User: What chemical problem does a binder face on this Stress-response A/B barrel domain-containing protein from Ustilaginomycotina?

Target: MPVVHVVSFKYKDSVSSAERTELYNQFGTFQTECLYTDGKPYILDFQSSTENTSPENAGKGFHHIFISTFPSQDHVKYYLEQDPVHLAFVVKVKPALADAFIYDFEI

Starting binder: QSELERLAEEIARLDRRAQRLLRRYRREVRQLRRLEERLRRNPNDRRAQREYRRHYRRAKRLQRRIFRIYLRALRLMAEYDRVEREERRRQQ

This is the structural model for those sequences.
């Protein structure tokens, strides 16, 4: 069953807007650069934003959101635990975060 | 040299090493993409099939090496966070 993987980041105040933009753009490369164990791209759909346009204004200060669709839970597990493009990003982004929101659901 | 500084330096060293391997990995991935396009147009291209398998094996070896380096880096980042929290508690 396909999985929707929702991630939102809240950056530390010390992280400049230029650094935030670089991290945002790096995440945007995953759809073409992340390859599964068969050597093929496996992120089926990707959407992201730097701006919360909700009229409710209840974003809790989070700066960026990324929504990725994977073919299965096994693909999500590989992405999180083994994908070298994703792992390089984790090492870069983790020190920059004040908070993160992660929510997965099957469709 | 403080423990936090030592941990930060080791994490940075591991990341630099992994980044060098990641550049090689990306080169192999570009070859796989090129060969995939060739094979889509002519699935019976035996030379392209052999080249694909060769680049695939190289990419897999690089992925495993990169994974092990980043696994260690992530463990050190967790240790960094533990030591930092411990220092903060002692100052209260």
């Amino acid at each position: 069953m396909p999985v929707v993987h929702v991630v939102s980041f809240k950056y530390k105040d010390s992280v400049s807007s230029a650094e935030r933009t670089e991290l945002y753009n790096q995440f945007g490369t995953f759809q073409t650069e992340c390859l599964y164990t068969d050597g093929k791209p496996y992120i089926l759909d990707f959407q992201s934003s730097t701006e919360n346009t909700s009229p409710e204004n209840a974003g809790k200060g989070f700066h960026h959101i990324f929504i990725s669709t994977f073919p299965s839970q096994d693909h999500v597990k590989y992405y999180l635990e083994q994908d070298p493009v994703h792992l390089a990003f984790v090492v870069k982004v983790k020190p920059a975060l004040a908070d993160a929101f992660i929510y997965d659901f099957e469709i | 040299q403080s423990e936090l500084e030592r941990l930060a330096e080791e994490i940075a060293r591991l990341d630099r090493r992994a980044q060098r391997l990641l550049r090689r990995y990306r080169r192999e991935v570009r070859q796989l993409r090129r060969l995939e396009e060739r094979l889509r147009r002519n699935p019976n291209d035996r030379r392209a099939q052999r080249e694909y398998r060769r680049h695939y094996r190289r990419a897999k070896r690089l992925q495993r090496r990169i994974f092990r380096i980043y696994l260690r880096a992530l463990r050190l980042m967790a240790e960094y966070d533990r030591v930092e929290r411990e220092e903060r508690r002692r100052q209260q």

Advisor: It has to cover two kinds of surface. A helical patch of the target, including P84, L87, A88 and V91, is largely nonpolar, while its loop from T37 to K40 offers polar side chains and backbone groups. The 92-residue minibinder lays two helices across both. All structures and binding effects here are computed, not measured, and may be mistaken.

User: Taking each mutation as a change to the binder, and comparing each step with the incumbent, the best design so far, would F67V make it better?

Advisor: Probably, yes, so it becomes the incumbent. On the second helix, F67 lies against target E81 and L87; valine keeps L87 and meets Q82 instead. Binder L74 also reaches target V90, while binder Y56 loses its side-chain packing with the loop. A smaller side chain may let the helix settle more comfortably.

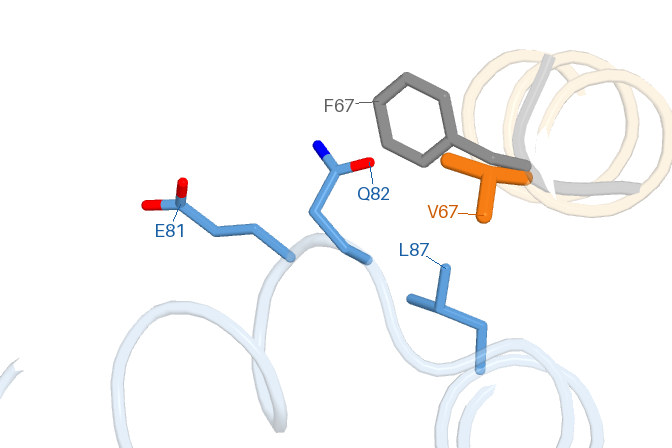
F67V beside target E81, Q82 and L87, with the old side chain gray, the new one orange and target residues blue. Throughout, dashed lines are the polar contacts of just the one model drawn; the text counts only contacts that most of the models share.

User: Predict the direction in which L22I+I66V shifts affinity.

Advisor: Sharply downward, by prediction, so the incumbent stays. These positions, one on each helix, touch target P84 before and after, and binder L74 loses target V90. That hardly explains so large a drop. Branching at 22 or shortening at 66 may spoil the fit around the proline, but their effects cannot be separated.

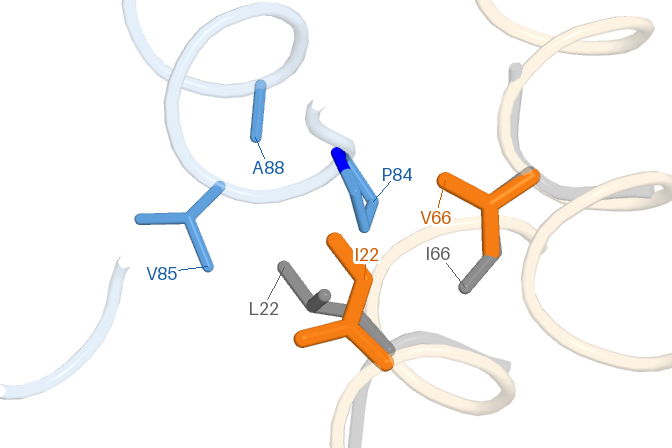
L22I+I66V near target P84, V85 and A88.

User: Does the Y56L variant gain or lose affinity?

Advisor: It is predicted to gain, and is carried forward. Tyrosine on the second helix hydrogen-bonds to the backbone of target T37. Leucine rests against target D38 instead, and binder K60 now touches T37 and bonds to its backbone. The loop may be better served by a nonpolar contact here, with the flexible lysine supplying the bond.

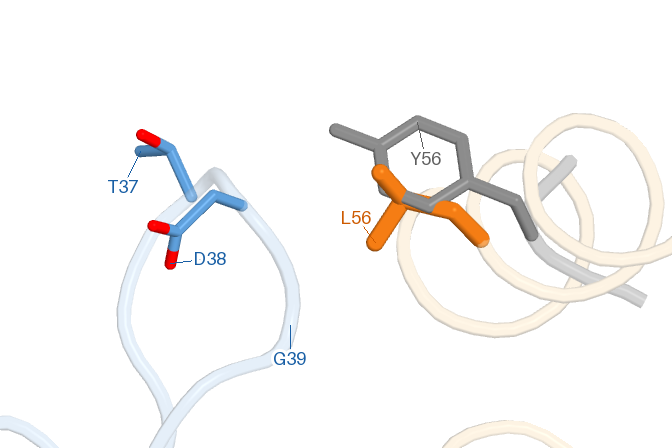
Y56L beside target T37, D38 and G39.

User: Would E36Q+L71H improve on that?

Advisor: Probably, yes, and both join the incumbent. On the first helix, E36 only grazes target K40, whereas glutamine lies against it and hydrogen-bonds to the backbone of target G39. On the second, L71 has no lasting contact, whereas histidine bonds to the backbone of target E81 and touches L87. Both new side chains can donate to a carbonyl, but this step cannot divide the credit.

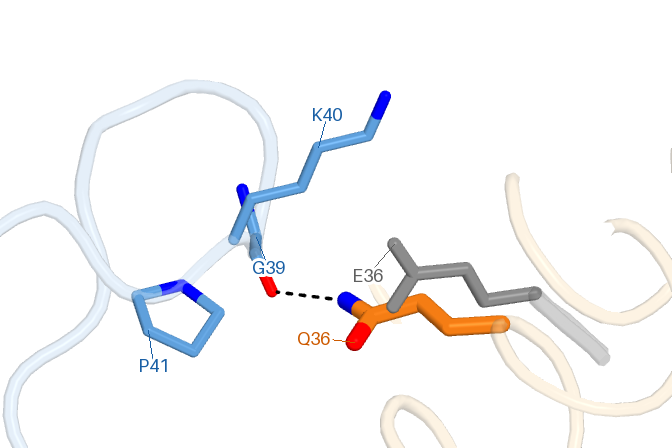
E36Q beside target G39, K40 and P41.

User: Which way does Y52N+K60V move affinity?

Advisor: Neither way; it is likely unchanged, so neither is kept. Binder Y52 bonds to the backbone of target D38, and K60 to that of T37, but the shorter replacements lose touch with the target. Those bonds appear dispensable, perhaps because water can replace them, which also weakens the case that K60 explains the Y56L gain.

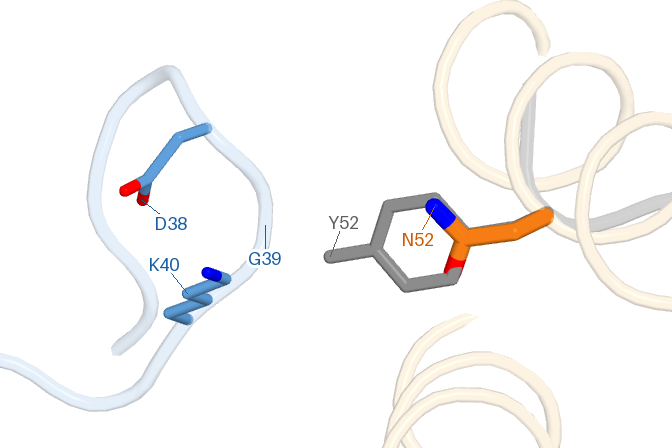
Y52N near target D38, G39 and K40.

User: Is Y25M+L56Y a gain or a loss?

Advisor: A predicted loss, so the incumbent stands. Methionine keeps the first helix's contact with target P84. Tyrosine at 56 regains its bond to the target T37 backbone, but binder Q36, Y52 and K60 all lose their bonds to the loop. Since this reverses an earlier gain, L56Y is the likelier culprit.

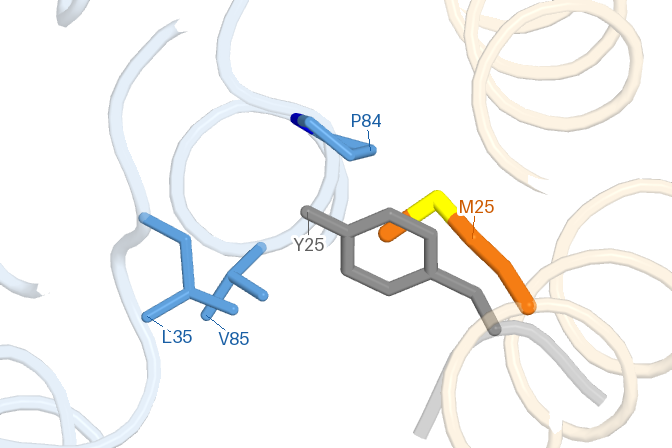
Y25M near target L35, P84 and V85.

User: Would Y70L+A73V make the binder better?

Advisor: Probably not; it looks unchanged and is set aside. Binder Y70 spans target L87, A88 and V91. Leucine gives up V91, which valine at 73 now covers more fully than alanine does. Small contacts form elsewhere, while binder M77 loses target K94. Nonpolar coverage seems to be redistributed for no net benefit.

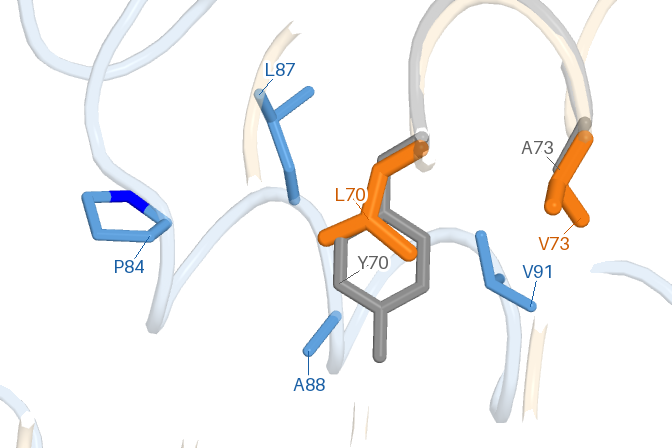
Y70L+A73V beside target P84, L87, A88 and V91.

User: Predict how D15S+Q19E shifts affinity.

Advisor: It likely stays level, and the incumbent remains. Binder D15 forms a salt bridge with target K92 in the starting design, but by now only brushes target V91, as does serine. Glutamate at 19 loses glutamine's faint contact with target A88. This stretch of the first helix seems too peripheral to matter much.

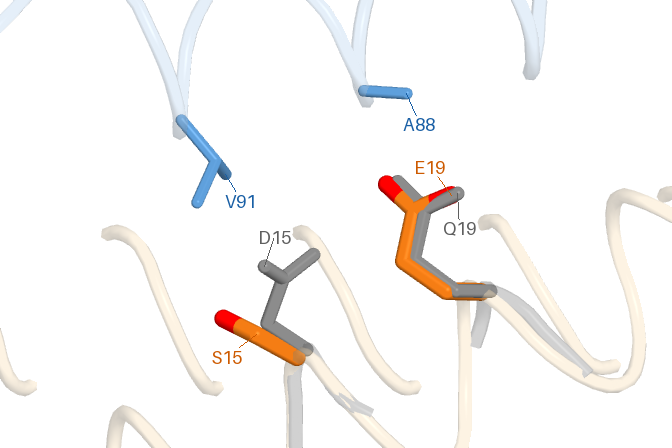
D15S+Q19E near target A88 and V91.

User: Does Y25M+Q63S gain or lose affinity?

Advisor: Neither, by prediction, so it is not adopted. Binder Q63 hydrogen-bonds to target Q82, including its backbone, and serine drops that bonding. Both mutated positions still touch target P84, which binder V67 gains as L22 loses it. Keeping the proline covered may matter more than the bonds. Y25M being tolerated here also points to L56Y in the earlier loss.

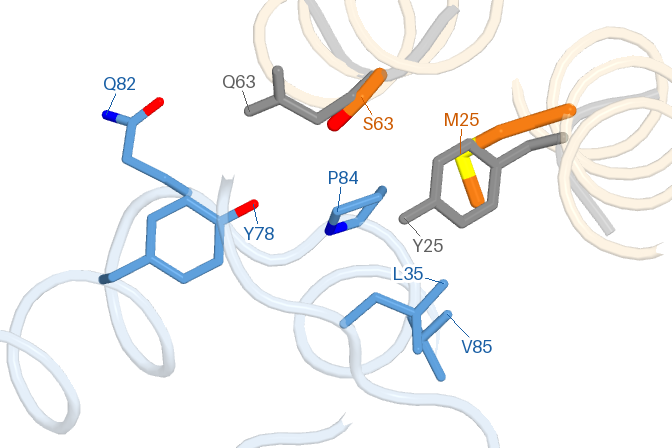
Y25M+Q63S near target L35, Y78, Q82, P84 and V85.

User: Would Q36F+L56P be an improvement?

Advisor: Probably not; it looks worse and is dropped. Position 36 loses target G39 and K40, position 56 loses D38, and binder Y52 and K60 lose their bonds to the loop too. Proline lacks the backbone NH that a helix needs, so it may distort this region, though phenylalanine could share the blame.

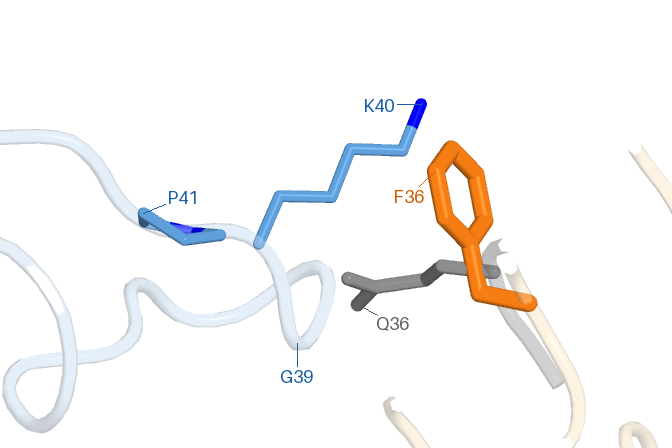
Q36F near target G39, K40 and P41.

User: In which direction does V29G+M77F take affinity?

Advisor: Likely neither, so nothing is carried forward. Glycine on the first helix keeps only a trace of valine's contact with target L35. Phenylalanine on the second covers target V91, K94 and P95 just as methionine does, and binder L74 picks up K94. Either both mutations are mild or they offset each other.

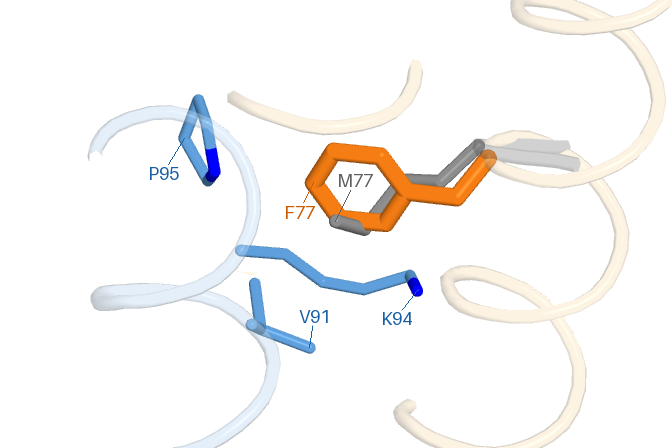
M77F beside target V91, K94 and P95.

User: Does R33Q+K60R gain or lose?

Advisor: Predicted affinity holds steady, as does the incumbent. Binder R33 leans on target T32, and glutamine bonds to its backbone instead. Arginine at 60 stays against target T37 but lacks lysine's backbone bond. Trading one exposed hydrogen bond for another plausibly changes little.

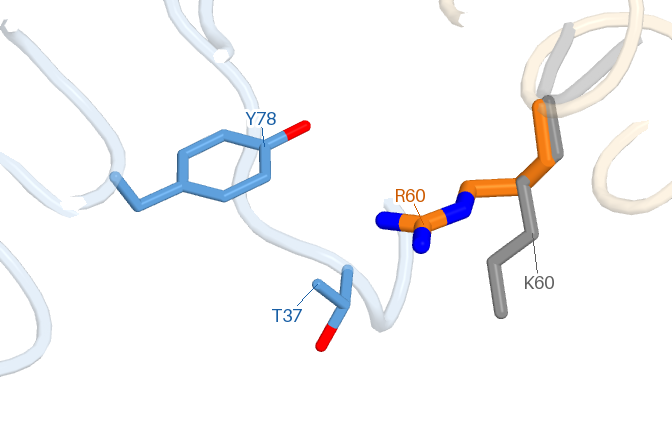
K60R near target T37 and Y78.

User: Would Q36E alone make the binder better?

Advisor: Probably not; it looks unchanged, so glutamine stays. Glutamate loses the bond to the target G39 backbone and only skims K40 and P41. Because undoing E36Q has no evident cost, L71H probably supplies most of that pair's predicted gain.

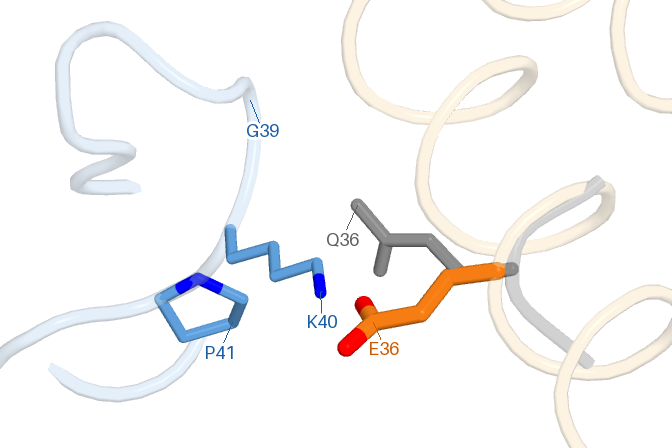
Q36E beside target G39, K40 and P41.

User: Predict the effect of R33Y on affinity.

Advisor: Likely no shift, and it is not retained. Tyrosine keeps arginine's contact with target T32, bonds to its backbone, and reaches target L35 and P41. The contacts look richer, so they do not explain the flat outcome.

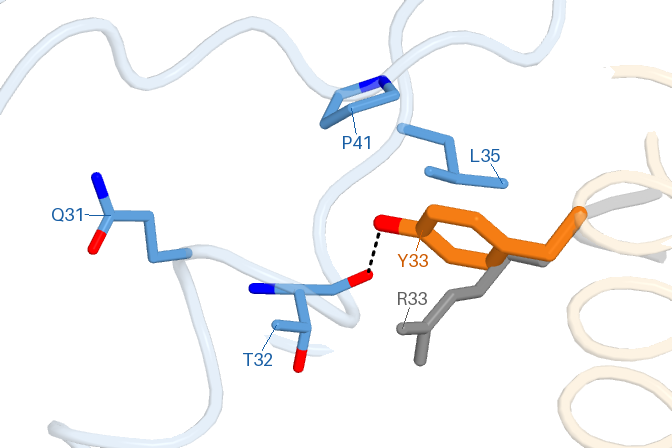
R33Y beside target Q31, T32, L35 and P41.

User: Does Q36L+L56F gain or lose affinity?

Advisor: Neither is expected, which leaves the incumbent in place. Leucine at 36 keeps target K40 without the G39 bond. Phenylalanine at 56 spreads from target D38 onto T37 and G39, while binder K60 loses T37, and binder V29 and L32 gain target E33 and L35, respectively. A ring seems acceptable at 56, so tyrosine's drawback may be its hydroxyl rather than its bulk, although the accompanying mutation clouds this.

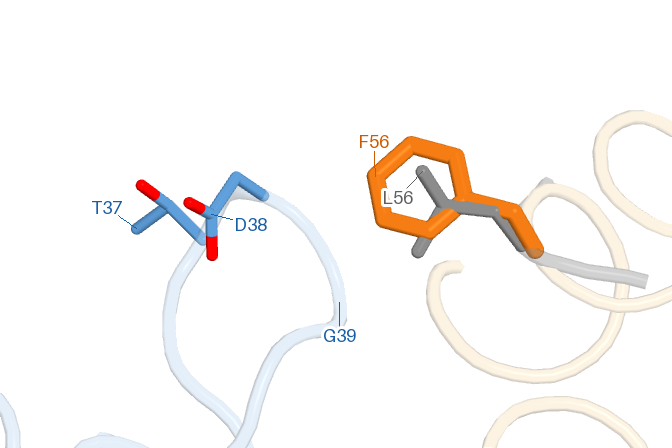
L56F beside target T37, D38 and G39.

User: Would E87V make the binder better?

Advisor: Probably not; it looks unchanged. Binder position 87, toward the end of the second helix, has no persistent target contact as either glutamate or valine, so removing its charge has little to act on.

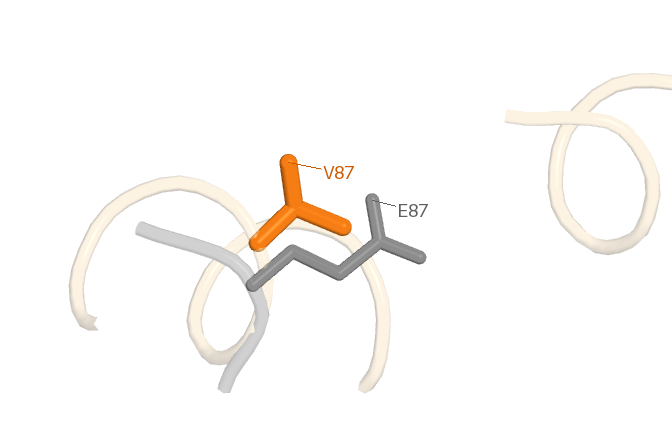
E87V, with no target residue close enough to be drawn.

User: Which design comes out best overall?

Advisor: The one carrying E36Q+Y56L+F67V+L71H. It is predicted to be far better than the start, and its interface is modelled with confidence.

Final binder: QSELERLAEEIARLDRRAQRLLRRYRREVRQLRRLQERLRRNPNDRRAQREYRRHLRRAKRLQRRIVRIYHRALRLMAEYDRVEREERRRQQ

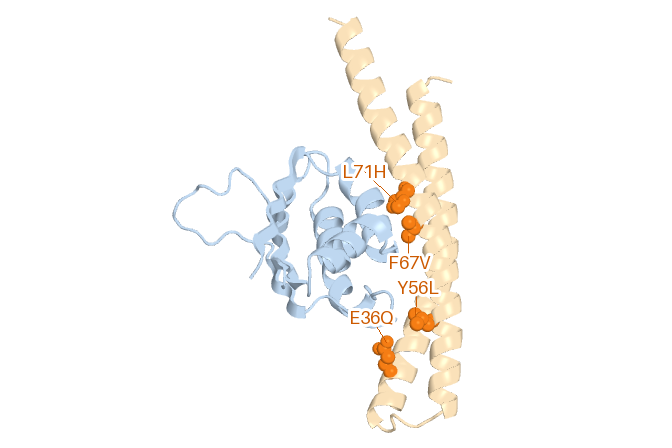
The final complex, with the target pale blue, the binder pale orange and side chains that differ from the start as orange spheres.

User: What does this target want from a binder?

Advisor: The predictions favor a close nonpolar fit along its helical patch. Binder L22, Y25, Q63 and I66 surround target P84, while Y70, L74 and M77 cover the stretch from target L87 to P95. Position 67 favors compact valine over phenylalanine, and 71 appears to favor histidine, which can bond to the target E81 backbone while touching L87. Alternative nonpolar side chains at 25, 70 and 77 look tolerable in the combinations tried.

At the target's loop, the predictions favor a nonpolar side chain at binder 56, with leucine the best supported and phenylalanine apparently acceptable. Hydrogen bonds from binder 36, 52, 60 and 63 seem expendable, and extra contacts from 33 bring no predicted benefit.

They argue against tyrosine at 56, against proline there, at least alongside Q36F, and most strongly against L22I+I66V, a conservative-looking pair of mutations beside target P84.